The surface this minibinder covers on its target, an Fe2OG dioxygenase domain-containing protein, consists of an exposed β-strand edge, the loop that follows it and a lysine-rich helix nearby. The binder, 69 residues long, pairs its second strand with that edge and lays its second helix alongside. Every structure here, and every gain, loss or lack of change, is estimated by computation rather than measured.

Target sequence: MNLQYYYWFFQAAIPPKICNDIIEYGKSQQEQIAVTGNRDPNNLNKKDIKDLSKKRKSNVVWMNDRWIYKEIQPYINMANHNAGWNFEWDHSESCQFTKYKLNQFYDWHCDSWDKPYDKPDDLHRHGKIRKLSCTVSLSDSNEYEGGDFEFDMRNTYNGSNEPYVCNEIKPKGSIVVFPSFVWHRVKPVTSGTRYSLVIWNLGQPWK

Starting binder: GLTIEEKNRRAAREFIAEGDAEDIELGFDEDTGHVIEVFLTVKDMPNKSDEQKDRILEELIEALADALD

Computed backbone of the complex, before any changes:
């Protein structure tokens, strides 16, 4: 799919108090260690399972409180409209509160899968795909080093040979929205801690 | 026999029962059934060092790999 806009952003849109409320809520909850691996489609043995941390290592808390969606979803809707995407969606997953500590990262990926969710006991997700991805910068970039959010724009109209460093979202409270098939990464954090909130809106598979 | 997914879900349950993990959520590749994502909740997380947490994670990965044999 060729798009005029591959992301849409709002700088410092979320008030610092709300960002801090989300961080404090996340810190009060039991966190999980999240790892994601690269799987070689031509190799189906024990060796591949040992690569589970090579694409991603971060700490996460899942949040589904209504006040969080109330703060963020208007921006996702506005981006969907203003960027001209106008994707149809009907459900928002639990938000992922993500902590990246020293050396933590999430290498190149997109958020959409080749196939819809196969979760028969979860009617809100079953049969759907991710369509819109949103990341909220909960901490200011001066609170950490490394940890840049980057888009793979090398194959886009007017793209360069380099990843696009999304400096637009470095201010606390900034929001970036993008189609869930857009490839992106978080570079390793080299000092401090990077906090973000990730939201996905789900809908029917592409026609 | 058990599918790859069923073997790994059993291994995760057994790991929780006898180890330092409180909860394990697994993400599977739809085409192959292999584990591609893990969310690990470690017991008493604030009182464990990063080295201890990494060791628990490595033990879990080994248990998941061993379950496929």
């Amino acid at each position: 799919m060729n798009l005029q806009y591959y992301y849409w952003f709002f700088q410092a849109a979320i008030p610092p108090k709300i960002c801090n409320d989300i961080i404090e809520y996340g810190k009060s909850q039991q966190e999980q260690i999240a790892v994601t691996g690269n799987r070689d489609p031509n190799n189906l043995n024990k060796k591949d399972i040992k690569d589970l941390s090579k694409k991603r290592k971060s700490n996460v808390v899942w949040m589904n409180d209504r006040w969080i969606y109330k703060e963020i979803q208007p921006y996702i809707n506005m981006a969907n409209h203003n960027a001209g995407w106008n994707f149809e969606w009907d459900h928002s997953e639990s938000c992922q509160f993500t902590k990246y500590k020293l050396n933590q990262f999430y290498d190149w990926h997109c958020d959409s899968w080749d196939k819809p969710y196969d979760k028969p006991d979860d009617l809100h997700r079953h049969g759907k795909i991710r369509k819109l991805s949103c990341t909220v910068s909960l901490s200011d970039s001066n609170e950490y080093e490394g940890g840049d959010f980057e888009f793979d724009m090398r194959n886009t109209y007017n793209g360069s040979n380099e990843p696009y460093v999304c400096n637009e979202i470095k201010p606390k409270g900034s929001i970036v929205v993008f189609p869930s098939f857009v490839w992106h990464r978080v570079k390793p954090v080299t000092s401090g801690t990077r906090y973000s909130l990730v939201i996905w809106n789900l809908g029917q598979p592409w026609k | 026999g058990l599918t790859i997914e069923e073997k790994n879900r059993r291994a995760a349950r057994e790991f929780i029962a006898e180890g330092d993990a409180e909860d394990i959520e697994l993400g599977f590749d739809e085409d192959t059934g292999h584990v591609i994502e893990v969310f690990l909740t470690v017991k008493d997380m604030p009182n464990k060092s990063d080295e201890q947490k990494d060791r628990i994670l490595e033990e879990l990965i080994e248990a998941l790999a061993d379950a496929l044999d």

At the outset, binder I36, V38 and L40 form backbone hydrogen bonds with target G37, V35 and I33, respectively. Each mutant is built on and compared with the baseline, the best design so far.

With T41V, in the binder's second strand, computed binding goes up. Threonine touches target Q30, while valine reaches both Q30 and Q32. Valine keeps the branched shape that suits a strand, and its extra packing may outweigh two losses: binder V42's hydrogen bond to target Q30 and binder D66's salt bridge to target K46. This mutant becomes the baseline.

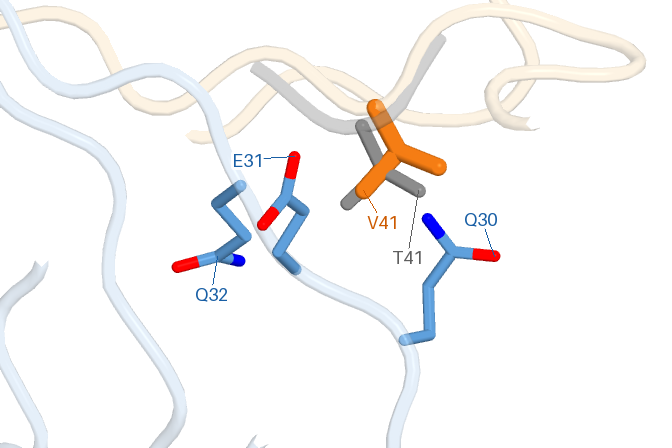
T41V beside target Q30, E31 and Q32, with the old side chain in gray, the new one in orange and target residues in blue. Only one of the repeated predictions is pictured each time, with dashes for its possible hydrogen bonds; some don't hold up in repeat predictions, and the text doesn't count them.

I36V, at the start of the same strand, leaves computed binding essentially unchanged. Both residues make the backbone bond to target G37 and rest against target R39, so isoleucine's extra carbon appears to add little. The baseline keeps I36.

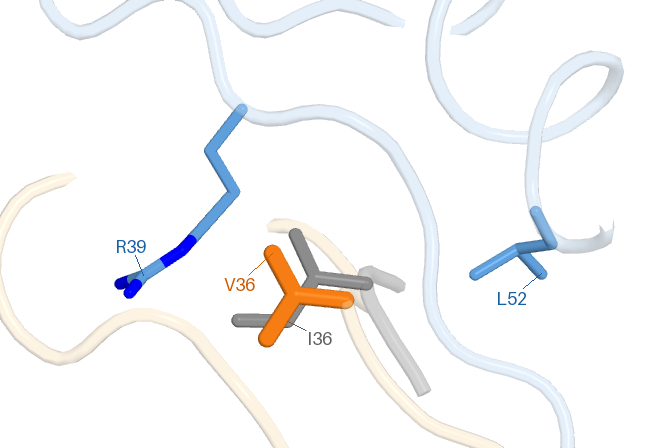
I36V with target R39 and L52.

D50P, in the second helix, is disfavored by the calculation. The aspartate forms a salt bridge with target K101, whereas proline finds no lasting partner. Losing the charge pair is a likely cause, although proline also constrains the backbone. D50 stays.

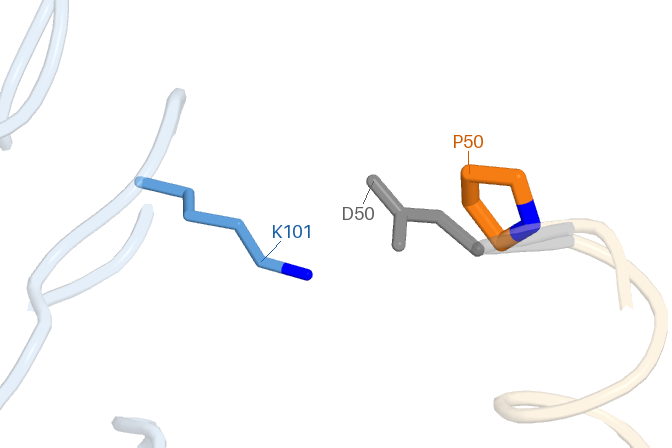
D50P next to target K101.

When L40A and D54G are combined, the modelled interface deteriorates sharply. Alanine preserves the strand's backbone bond to target I33, but glycine gives up the helix's salt bridge to target K57, and binder E37 loses its links to target T36 and R56. Glycine may loosen the helix and alanine may leave a gap; their shares cannot be separated, and neither is kept.

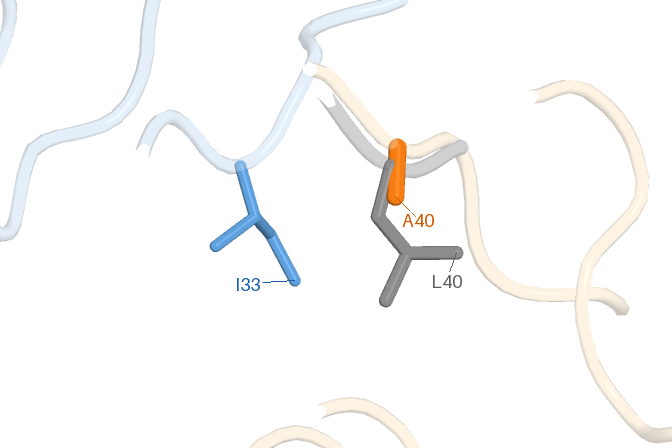
L40A alongside target I33.

The pair I36W and L68R makes no appreciable difference to computed binding. Tryptophan retains the contacts with target G37 and R39 and adds T36, while position 68, at the end of the second helix, trades target I49 for K47. Other contacts disappear, including binder D69's salt bridge to target K46. Gains and losses may cancel, and the baseline stands.

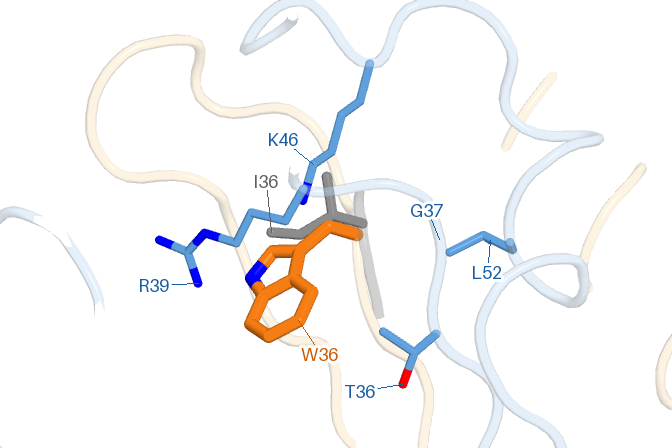
I36W among target T36, G37, R39, K46 and L52.

H34A with V38S sends computed binding far down. In the binder's loop, alanine only grazes target L44, where histidine had rested. In the strand, serine abandons valine's packing and backbone pairing with target V35, bonding instead to the backbones of target G37 and L52. The binder slips along the edge, so that its I36 pairs with target R39 and its L40 with target V35. A nonpolar residue at 38 may help set the strand's register, though H34A could contribute too.

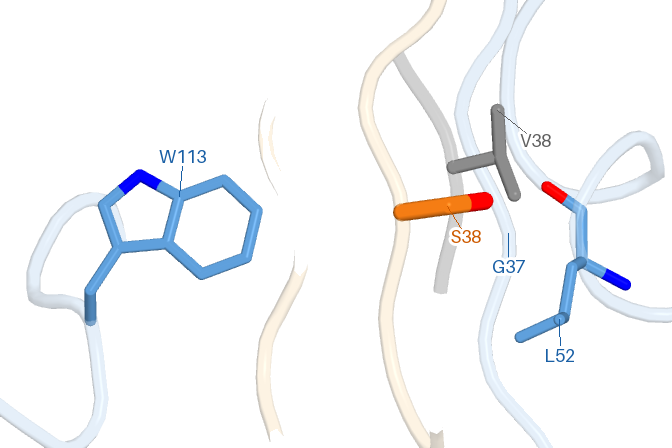
V38S near target G37, L52 and W113, with the old binder laid onto the new pose.

The calculation strongly disfavors L40N together with L68I. In the baseline, binder L40 pairs with target I33 and binder L68 leans on target I49. The mutant cannot be placed reliably on the target, so there are no new contacts to interpret, and this pair alone cannot show which substitution is responsible.

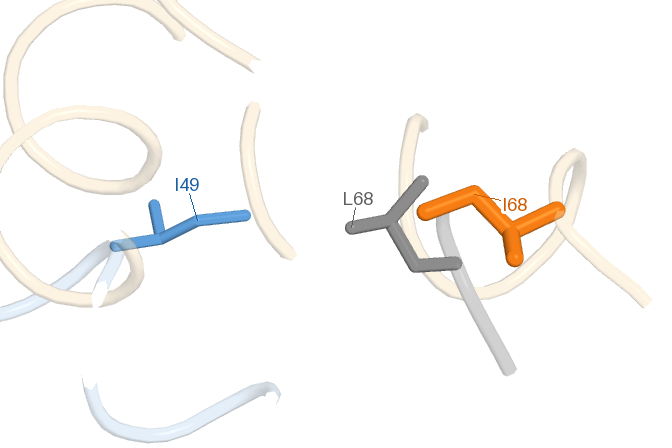
L68I by target I49, with the mutant laid onto the earlier design's pose.

M45Q, in the loop after the second strand, makes the modelled interface deteriorate markedly. Methionine lies against target E31 and I33, but glutamine holds no consistent contact, and binder D50's salt bridge to target K101 also goes. The two side chains are similar in length, which suggests that methionine's nonpolar character is what suits this spot.

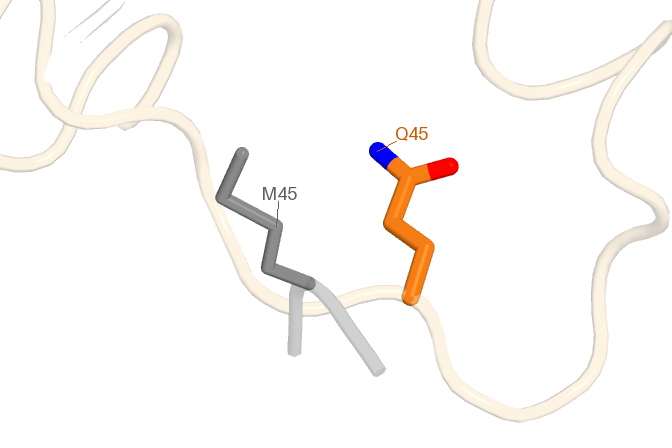
M45Q, with the old binder laid onto the new pose and no target residue close enough to draw.

Computed binding goes down with K53R in the second helix. Lysine packs against target I33 while sitting near the like charge of target K101. Arginine gains a salt bridge to target E31, but loses the packing and remains a positive charge near K101. A new salt bridge, it seems, need not repay a lost nonpolar contact.

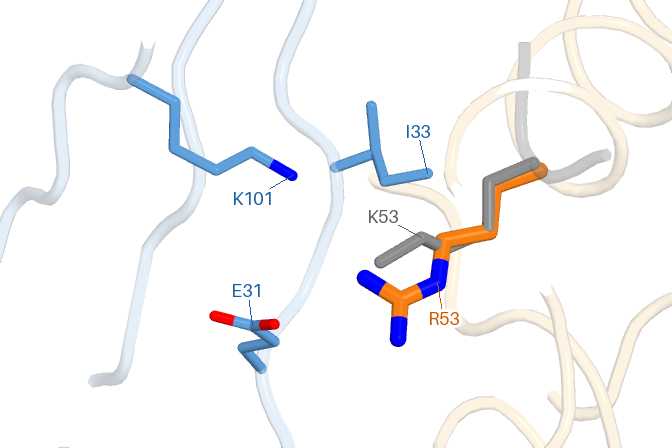
K53R with target E31, I33 and K101.

E25I, in the first strand, is disfavored by the calculation. Glutamate and isoleucine both merely brush target Q32, and binder L40 even gains packing against target I33. The contacts do not explain this result, and E25 remains.

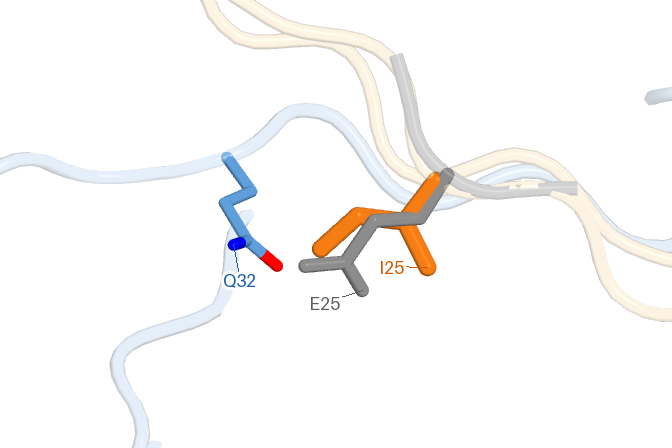
E25I near target Q32.

Introducing I36Y and L57Y together brings computed binding steeply down. The strand tyrosine keeps isoleucine's contacts and adds target T36, and the helix tyrosine still meets target V35. However, binder V38 no longer packs against that valine, and the salt bridges from binder D31 and E37 to target K115 and R56 vanish. Since position 36 accepted tryptophan in another pair, crowding at 57 is the likelier cause, though it is not tested alone.

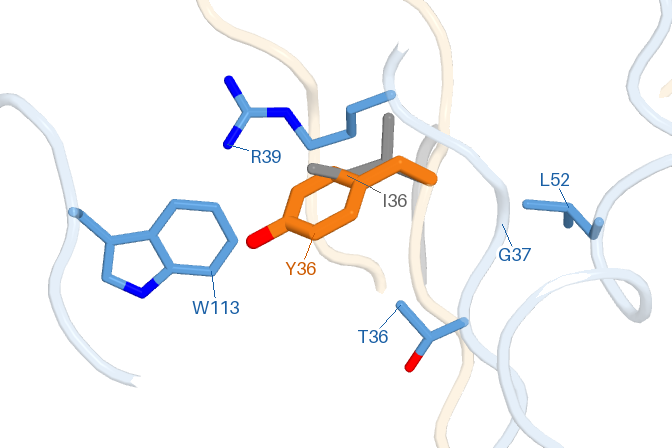
I36Y amid target T36, G37, R39, L52 and W113.

With D29S and V38A, the modelled interface deteriorates greatly. Loop position 29 goes from having no regular partner to skimming target W113. Alanine at 38 keeps the backbone bond to target V35 but loses the packing against it, and the salt bridges to target K115 and R56 again disappear. Like the mutant containing V38S, this one hints that valine's side chain matters beyond backbone pairing.

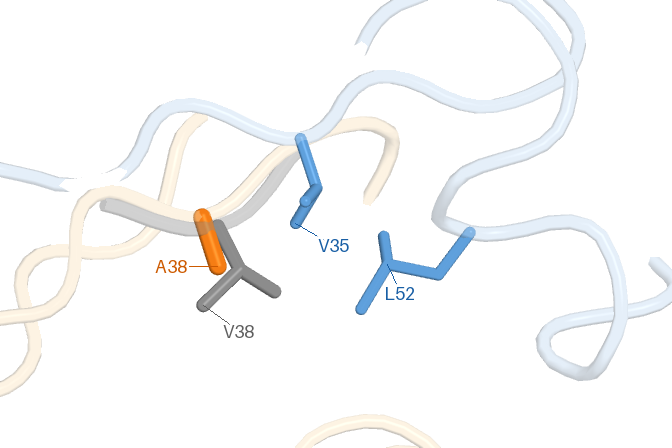
V38A facing target V35 and L52.

L40N on its own is heavily disfavored by the calculation. Where leucine pairs with target I33, asparagine leaves the binder without a dependable placement, so this substitution suffices to produce the effect seen alongside L68I. Leucine's steady target contact in the baseline is through its backbone, so its side chain may serve to support the binder's own strand, a job ill suited to polar asparagine.

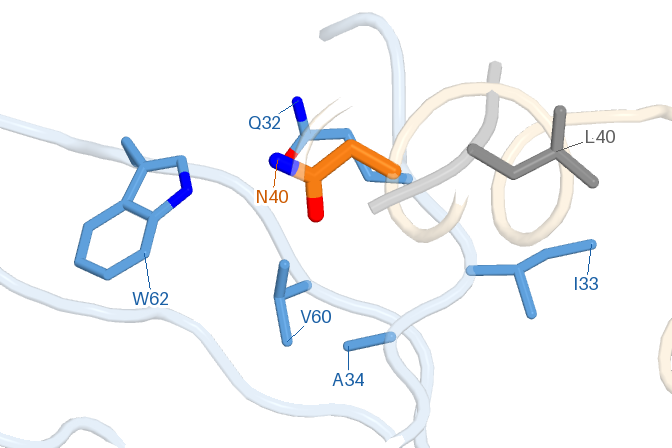
L40N with target Q32, I33, A34, V60 and W62, the mutant laid onto the earlier design's pose.

For L40Y plus D54A, computed binding goes down. Tyrosine keeps the backbone bond and adds packing against target I33, while alanine forfeits the salt bridge to target K57. Binder F39, M45 and K53 also lose touch with target Q32, E31 and I33, respectively. The drop is smaller than with L40A and D54G, perhaps because tyrosine retains bulk or because alanine suits a helix better than glycine. The baseline still carries only T41V.

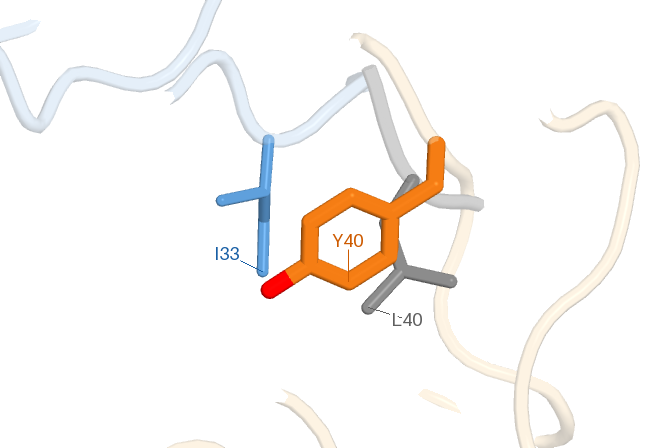
L40Y against target I33.

With H34I and K53Q, the modelled interface improves. Histidine touches only target L44, whereas isoleucine spans L44, N45 and I49, and binder I36 and L40 gain packing against target L44 and I33. Glutamine at 53 makes only faint contact with target I33 and K101, but removes the positive charge beside the latter. Broader nonpolar contact and reduced repulsion are both plausible causes, and both substitutions enter the baseline.

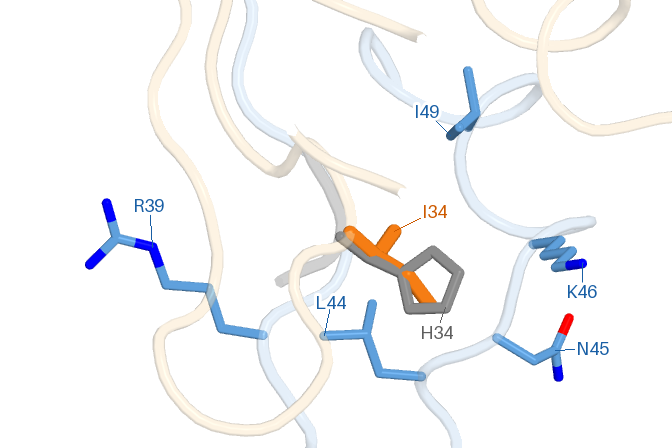
H34I among target R39, L44, N45, K46 and I49.

Combining E25N with F39N drives computed binding far down. Position 25 loses only a glancing contact with target Q32. Phenylalanine at 39, in the second strand, covers target Q32, A34, V60 and W62, of which asparagine keeps just Q32. Uncovering this largely hydrophobic patch is a likely cause, although E25N may contribute, given the result for E25I. Neither is carried forward.

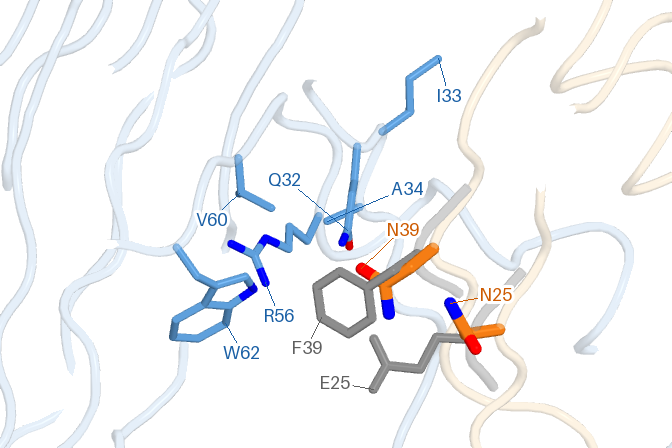
F39N and E25N with target Q32, I33, A34, R56, V60 and W62.

The best design overall carries H34I, T41V and K53Q. Its computed binding is far above that of the starting binder, and its interface is predicted with confidence.

Final binder: GLTIEEKNRRAAREFIAEGDAEDIELGFDEDTGIVIEVFLVVKDMPNKSDEQQDRILEELIEALADALD

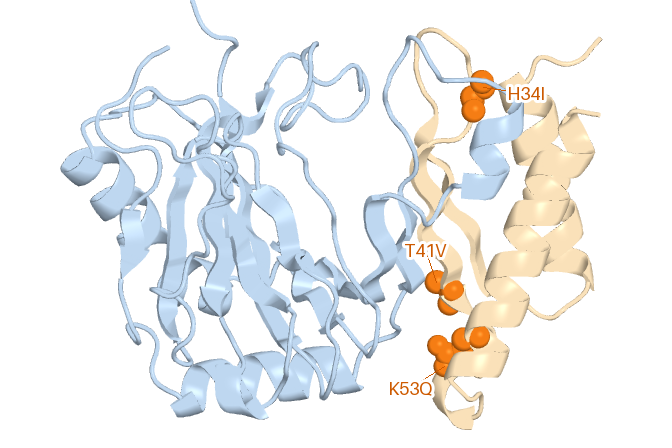
The whole final complex, with the target in pale blue, the binder in pale orange and the side chains of H34I, T41V and K53Q as orange spheres.

Against this target, the predictions favor a binder strand whose positions 36, 38 and 40 pair with target G37, V35 and I33, backed by nonpolar side chains. These are valine at 38, phenylalanine at 39 over target A34, V60 and W62, leucine at 40 and valine at 41. Position 36 is more forgiving of size. In the flanking loops, the favored design places isoleucine at 34 against target L44 and I49, and methionine at 45 against target E31 and I33.

Along the binder's second helix, the predictions favor acidic residues at 50 and 54 opposite target K101 and K57, with neutral glutamine at 53, at least in company with I34. Binder L57, I61, A65 and L68 supply a nonpolar face running from target V35 to the target's helix. The changes to avoid are polar amides at 40 or 45, proline at 50, arginine at 53 and isoleucine at 25. On the less direct evidence of paired substitutions, the calculation also disfavors small or polar residues at 38 and 39, loss of the acid at 54 and a bulky ring at 57.